The target is a DUF1893 domain-containing protein from a Thermoprotei archaeon.

Target sequence: MLKEDLKLAKRILNERKLSLVIVKNGTVLYESSASGIVDLVKAVISLKHKMWESSVADKVVGKAAALLLAYSKVKGVFAEVLSESGLRVLAENNIEFEFKKLVPVILDREKRTVCPFERLTLRVQSPEEAYRILRSLV

Starting nanobody, numbered sequentially along the chain: QVQLVESGGGLVQAEGSLRLSCLVSGDVSNLNNMGWYRQAPGKQREFVARIYPQDVTEYADSVRGRFTISKDNSKKTLYLQMGSLQPEDTAVYYCRLGVRGDYWGQGTQVTVSS

Folding the sequences together gives this model.
């Protein structure tokens, strides 16, 4: 079940050029082509406990996204780009994950500086605290 | 069901070497998100080494350069090669698997004599 849902999420992400796909029990619960973490925050707010044990394919996973995924108790994650801090959050929360590329930090694409949402969660350790901070911005 | 069984511990002289093994049984297709922890008498359990998907590794500062974590998916076995052992490495060493839960082995004793 987990591997099948994650495979489906990965395939949809790639084939439809999306940035976020959430699958549970063979059903697509959410998909988005918008960049950034805002759509993940909206998905978490909208889906609530439906996120539990889901499989998520995401184009970019940093610490902020990883904390939200941990808050949502997802079973598996695929990231095209995963930051080192994101990797540690997923592992510490016992979430199975795969990635295409591992990077030290998530940068602002145009400015080559650390992503604003990564800065906001730099010192946050709790998934619950990350959710409170991030949901206040949408 | 998943079980982790450590082996390879024992008594060794300072500067010696040991290789610990952790045999994984049950419905596990790969050995991702695994690690080694240790607990010395009177101390808290501490992180030693971790291996992530796609062979990304991390080590505690106290063991970096002396210990090497590795895995063999075909044998379902996680390894810890320990070199340049010192008395402060004396501890019970535990294998951990962090996939859809938190699985721990029973531990294997490593004793390093001066």
């Amino acid at each position: 079940m987990l591997k099948e849902d994650l495979k489906l999420a990965k395939r949809i992400l790639n084939e439809r050029k999306l940035s976020l796909v959430i699958v549970k029990n063979g059903t697509v619960l959410y998909e988005s082509s918008a960049s950034g973490i805002v759509d993940l925050v909206k998905a978490v707010i909208s889906l609530k406990h439906k996120m539990w044990e889901s499989s998520v394919a995401d184009k970019v996973v940093g610490k902020a996204a990883a904390l939200l995924l941990a808050y949502s108790k997802v079973k598996g994650v695929f990231a095209e780009v995963l930051s080192e801090s994101g990797l540690r959050v997923l592992a510490e929360n016992n979430i199975e994950f795969e990635f295409k590329k591992l990077v030290p930090v998530i940068l602002d694409r145009e400015k080559r500086t650390v992503c604003p949402f990564e800065r906001l969660t730099l010192r946050v350790q709790s998934p619950e605290e990350a959710y409170r901070i991030l949901r206040s911005l949408v | 069901q998943v079980q982790l069984v450590e082996s390879g511990g024992g008594l060794v002289q300072a500067e010696g070497s040991l290789r610990l093994s952790c045999l994984v049984s049950g419905d596990v297709s790969n050995l991702n998100n695994m690690g080694w922890y240790r607990q010395a008498p009177g101390k808290q359990r501490e992180f030693v080494a971790r291996i992530y998907p796609q062979d990304v590794t991390e080590y505690a500062d106290s063991v970096r350069g002396r210990f090497t974590i590795s895995k063999d998916n075909s044998k379902k076995t996680l390894y810890l090669q320990m070199g340049s052992l010192q008395p402060e490495d004396t501890a019970v060493y535990y294998c951990r698997l962090g996939v859809r839960g938190d699985y721990w082995g029973q531990g294997t004793q490593v004793t390093v004599s001066s």

All structures and binding effects described here are computed, and however plausible, none has been measured.

The first variant makes the changes R100G+G101R in the binder's CDR3. The starting design cannot be placed reliably on the target, so neither old residue has known contacts. Predicted affinity for the target improves greatly, and both changes are carried forward. The binder now settles into a defined position, with a backbone-to-backbone hydrogen bond between G100 and target N94, while R101 only grazes that residue. A flexible glycine without a side chain may let the loop approach closely enough to form this bond, but the two changes arrive together and neither can be credited alone.

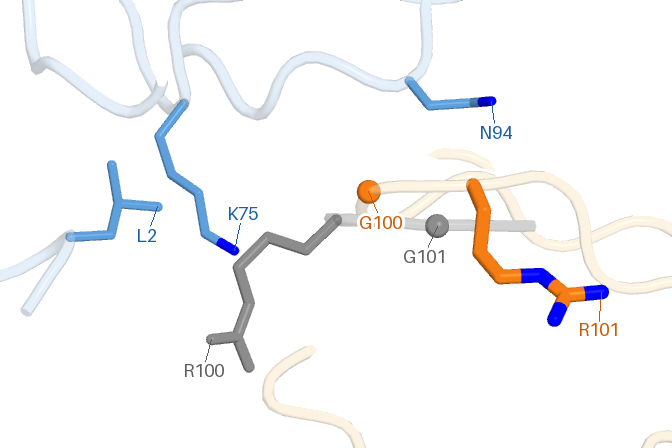
R100G+G101R near target L2, K75 and N94, with old side chains in gray, new ones in orange and target residues in blue. These views use one predicted model apiece and draw its polar contacts as dashes; the discussion ignores those that don't recur across predictions.

The next variant introduces G98A+V99Y, also in CDR3. In the best design so far, G98 lightly brushes target N94 and V99 rests against target E96. With these changes, the modelled interaction is weakened, and the pair is discarded. A98 makes no lasting contact, and Y99 only skims target N94. Binder G100 loses its backbone bond to that residue, and binder N33 loses both its hydrogen bond and its packing with target A91. Losses reaching as far as CDR1 suggest that the binder has shifted, perhaps because the loop needs the freedom of glycine at 98, though this variant does not separate the two changes.

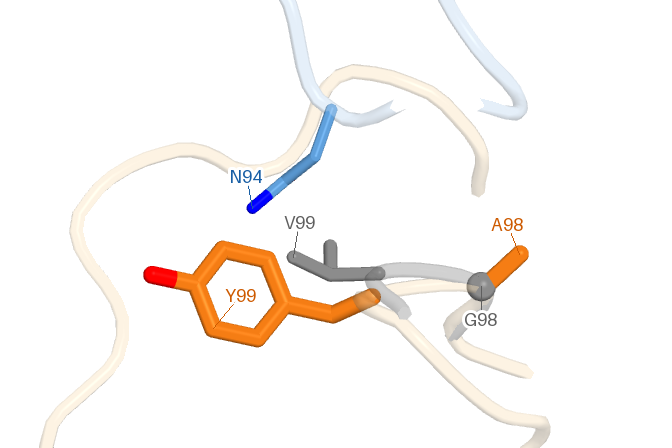
G98A+V99Y beside target N94, with the old binder laid onto the new pose.

R96L alters the base of CDR3, where the binder's arginine hydrogen-bonds to target N94 and to the backbone of target A91. Following this change, the complex shows improved predicted binding, and L96 is kept. The leucine has no persistent contact with the target, but CDR2 gains some: R50 now hydrogen-bonds to the backbone of target A91, and V56 lies against target L87. Removing the long, charged side chain may allow the binder to seat its CDR2 more closely. A residue that forms hydrogen bonds is thus not necessarily the most favorable one at its position.

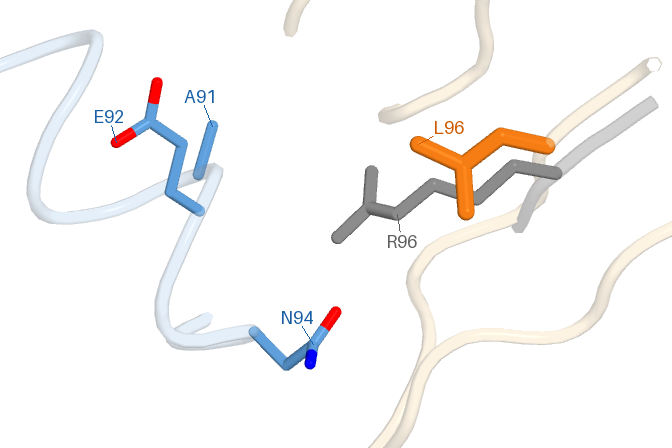
R96L with target A91, E92 and N94.

Y52L+R101S pairs a change in CDR2 with one in CDR3. Binder Y52 sits against L87 and A91 on a target helix, whereas R101 has only marginal contact with target N94. Were the binder to take on both changes, the predicted result would be a large loss of binding, so the best design so far stands. The variant has no reliable placement from which to read new contacts. Leucine is still hydrophobic, but it may not cover the helix surface as the broad tyrosine ring does. That is the likelier cause given the old contacts, although R101S may contribute.

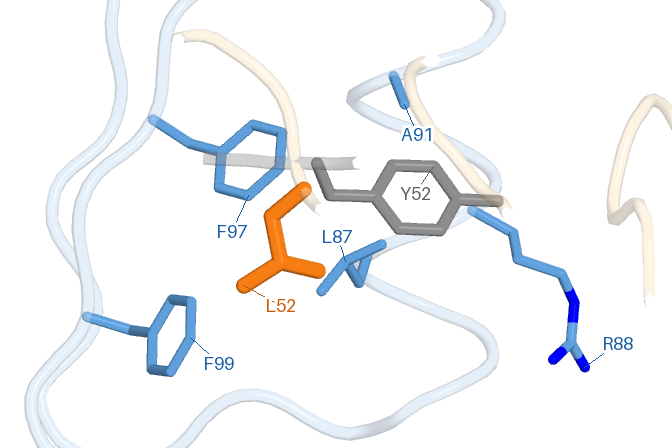
Y52L with target L87, R88, A91, F97 and F99.

In CDR1, N33M replaces an asparagine that nestles against target A91 and hydrogen-bonds to its backbone. Computed affinity for the target falls sharply, and the change is dropped. No dependable binding position remains. Methionine is longer and lacks the amide hydrogens that can be donated to a backbone carbonyl, so it probably both breaks the bond and crowds a close contact. Because the change is made alone, it points directly to the importance of N33.

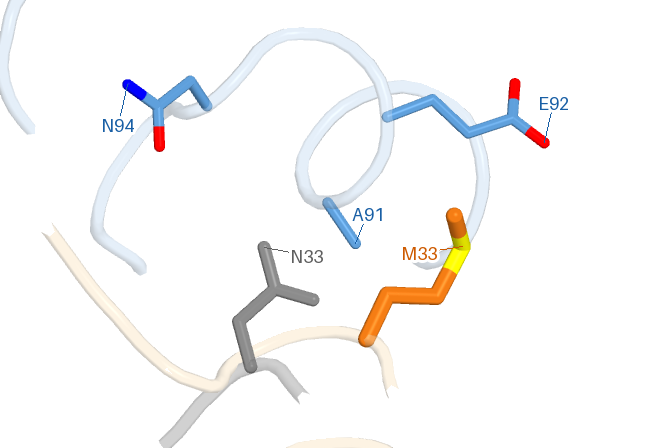
N33M with target A91, E92 and N94.

E58Y changes a CDR2 glutamate that lies along target R88 and forms a salt bridge with it. Owing to this change, the predicted interaction is severely undermined, and E58 stays. The tyrosine turns to target E84, touching it and forming a hydrogen bond, while binder R50 loses its bond to the backbone of target A91. The new contact evidently does not compensate. The likely reason is that a neutral ring cannot replace the charge pairing with the target's arginine.

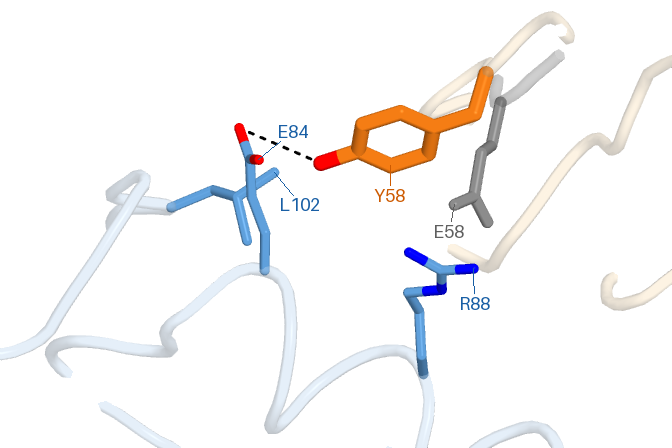
E58Y with target E84, R88 and L102.

The following variant carries V56M+V99N. Binder V56, in CDR2, fits against a hydrophobic patch formed by target L87, F99 and L102, and binder V99, in CDR3, is in faint contact with target N94 and E96. After these changes, the complex shows heavily impaired binding in the prediction, and neither is retained. Its arrangement is too uncertain to assign contacts. The patch may suit a compact, branched valine better than a long methionine, but the polar asparagine at 99 could share the blame.

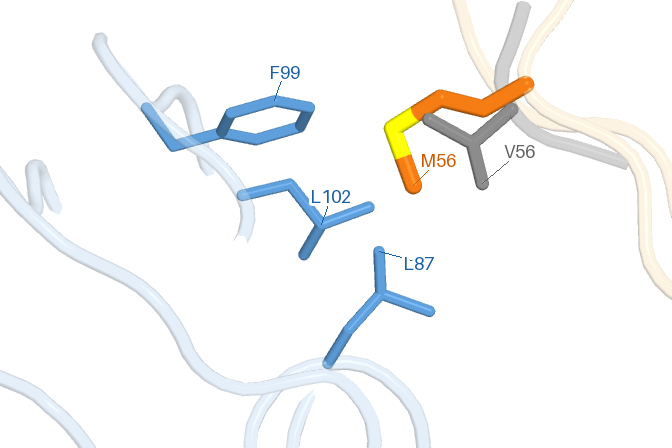
V56M with target L87, F99 and L102, the variant laid onto the earlier design's pose.

V99Y is next made alone, in a binder that now contains L96. The valine it replaces only brushes target N94 and E96. Were the binder to adopt this change, the expected result would be an improvement in binding, and Y99 joins the best design so far. The tyrosine touches the same residues just as lightly, and binder R50 loses its hydrogen bond to target A91, so the contacts do not explain the gain. The result does suggest that G98A was the harmful half of G98A+V99Y, although the intervening R96L makes the comparison imperfect.

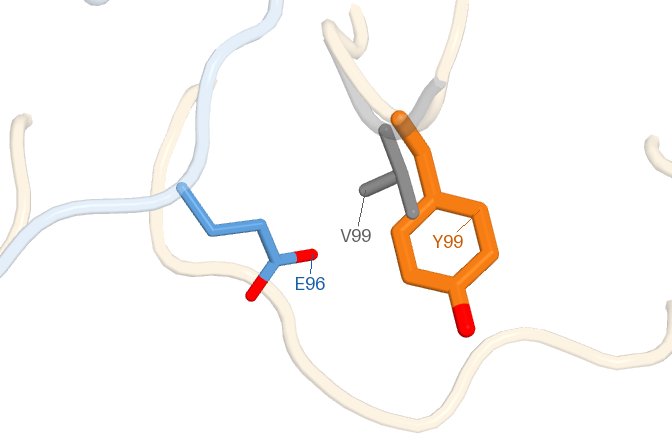
V99Y beside target E96.

R50N+R101Y replaces two binder arginines. At this stage R50, in CDR2, only skims target A91 and E92, and R101, in CDR3, only skims target N94. Predicted affinity worsens greatly, and both arginines are retained. The binder no longer takes up a well-defined position, which such slight contacts do little to explain. The loss of positive charge near acidic target residues such as E92 may matter, or the arginines may support the shape of the loops. The effect cannot be assigned to either change.

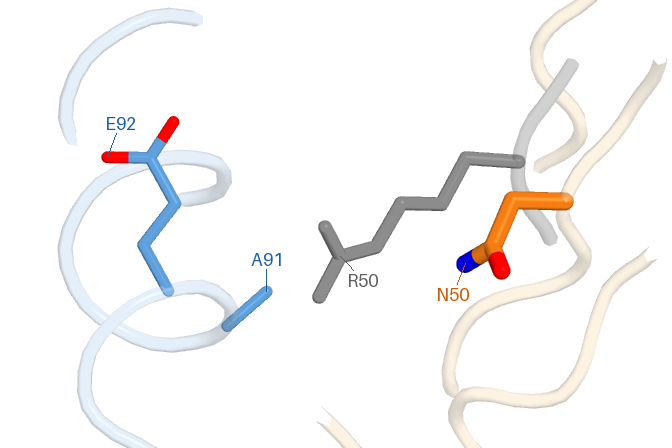
R50N with target A91 and E92.

P53Q changes the CDR2 proline that rests on F97, in a strand of the target. As a result, the modelled interaction is strongly undermined, and the variant is set aside. It yields no trustworthy placement on the target. Proline restricts the backbone and offers a compact nonpolar ring that suits an aromatic neighbor. A flexible, polar glutamine probably gives up both the loop's shape and that fit.

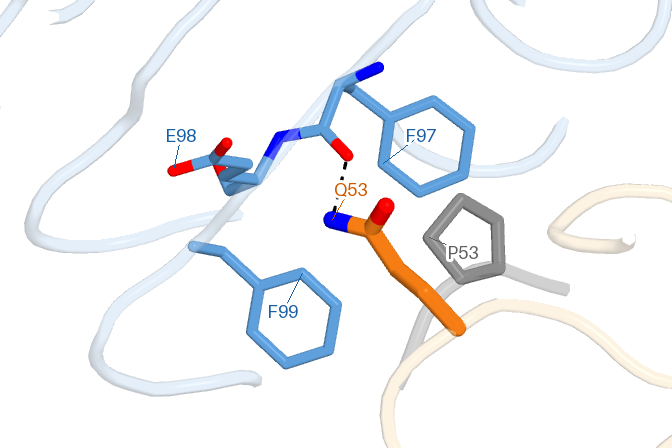
P53Q with target F97, E98 and F99.

P53L+G100E revisits the proline lying on target F97 and also changes the CDR3 glycine, which by now has only slight contact with target N94. Following these changes, the complex shows much poorer predicted binding, and the best design so far is unchanged. Again, no clear binding arrangement emerges. Leucine preserves nonpolar character at 53 but not the backbone constraint, which may be what counts. Glutamate at 100 is a separate possible cause, since it adds bulk and negative charge to a loop that passes near target E96.

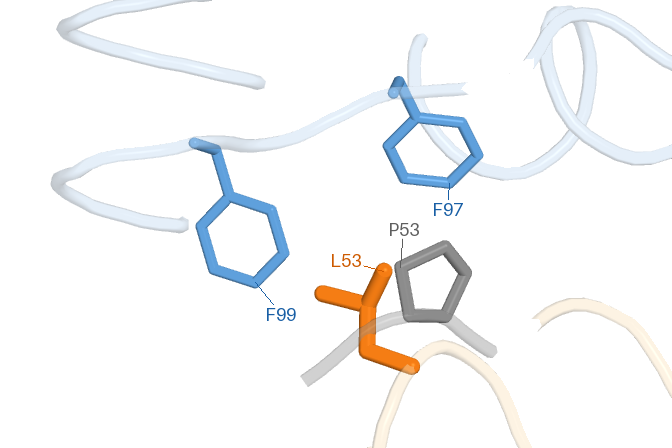
P53L with target F97 and F99, the variant laid onto the earlier design's pose.

Y99L exchanges the CDR3 tyrosine, which grazes target N94 and E96, for a smaller aliphatic residue. Were the binder to take on this change, the prediction is essentially no change in binding, so Y99 remains. The leucine settles against target E96, but this firmer contact brings no clear advantage. Binder position 99 apparently needs neither the aromatic ring nor the hydroxyl group.

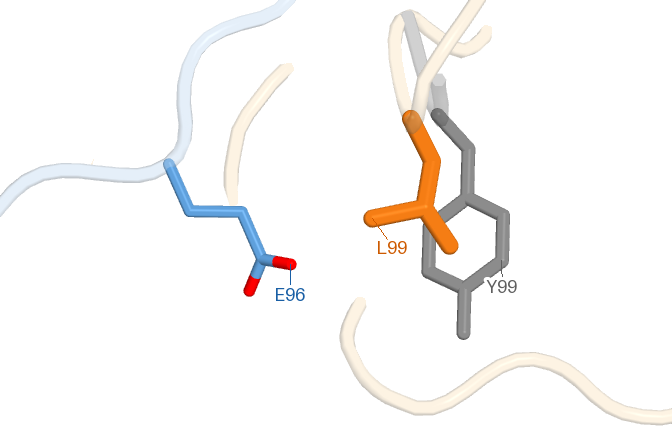
Y99L beside target E96.

P53V+Q54D alters adjacent CDR2 residues. P53 contacts target F97, while Q54 lies against target F99 and hydrogen-bonds to its backbone. Computed affinity for the target drops steeply, and both changes are rejected. The variant cannot be positioned with any certainty. Aspartate is shorter than glutamine, cannot ordinarily donate a hydrogen bond and brings a negative charge near target E98, all of which could disfavor it. However, replacing the proline alone was already very costly, so this variant says little about Q54 itself.

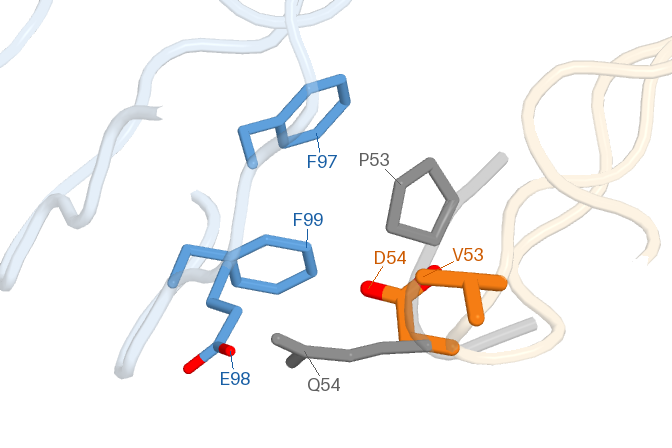
P53V+Q54D with target F97, E98 and F99, the variant laid onto the earlier design's pose.

P53Y+G98S places an aromatic residue where the binder's proline meets target F97, and a serine where its CDR3 glycine lightly touches target N94. With this pair, the interaction is predicted to be far weaker, and it is not carried forward. No credible placement is found, so there is no sign of the tyrosine stacking with target F97. Both changes replace residues with unusual backbone preferences, and either could distort its loop.

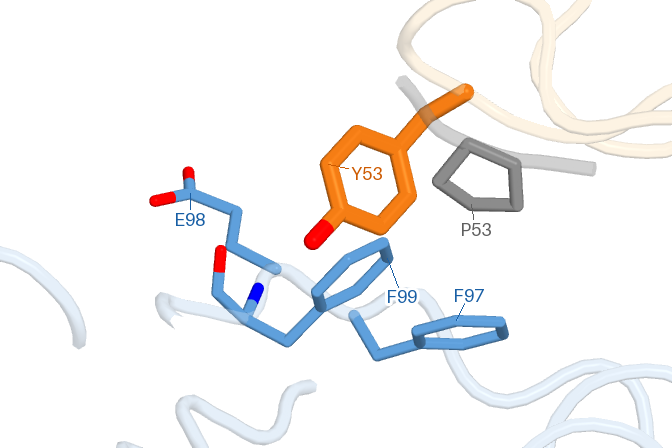
P53Y with target F97, E98 and F99, the variant laid onto the earlier design's pose.

G98P+Y99L changes neighboring CDR3 residues, of which G98 brushes target N94 and Y99 brushes target N94 and E96. Following these changes, the complex shows greatly impaired modelled binding, and the pair is discarded. Both new residues only graze target N94. Elsewhere, binder N33 loses its hydrogen bond to the backbone of target A91, and binder D102 loses its bond to target N94. Since Y99L alone was about neutral in the same design, G98P is the probable cause. A rigid proline may deny the loop a conformation that glycine allows, displacing contacts beyond its own position.

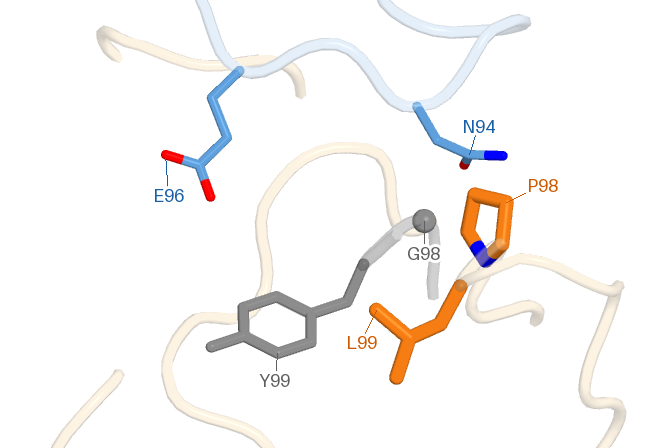
G98P+Y99L with target N94 and E96.

The best design overall carries R96L+V99Y+R100G+G101R. It is predicted to bind far better than the starting nanobody, with a well-defined interface.

Final sequence: QVQLVESGGGLVQAEGSLRLSCLVSGDVSNLNNMGWYRQAPGKQREFVARIYPQDVTEYADSVRGRFTISKDNSKKTLYLQMGSLQPEDTAVYYCLLGYGRDYWGQGTQVTVSS

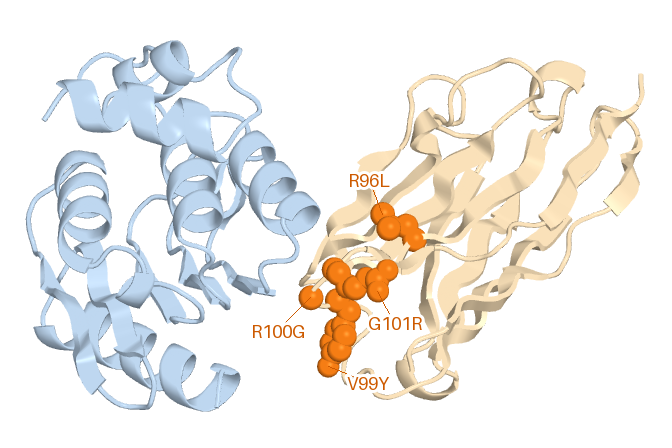
The final complex, with the target in pale blue, the binder in pale orange and side chains that differ from the start as orange spheres.

The predictions favor a binder that covers the target's helix at L87, R88 and A91 and its strand at F97 and F99, chiefly through CDR2. They favor an acidic side chain at binder position 58 to pair with target R88, and proline at 53 against target F97. A broad aromatic residue at 52 over target L87 and A91, a compact hydrophobic residue at 56 against target L87, F99 and L102, and glutamine at 54 reaching the backbone of target F99 also appear suitable, although these were changed only in pairs. In CDR1, a short amide at 33 suits the backbone of target A91. Binder N30 and D102, which were never varied, add hydrogen bonds to target E96 and N94, respectively.

The favorable changes all lie in CDR3, yet they make little direct contact in the final model and may mainly help the other loops to seat. Here the predictions favor leucine over arginine at 96, tyrosine or leucine at 99, and glycine at 98 and, less certainly, 100. They weigh against replacing binder P53 or G98, putting a long nonpolar side chain at 33, giving up the negative charge at 58, or removing the arginines at 50 and 101 together.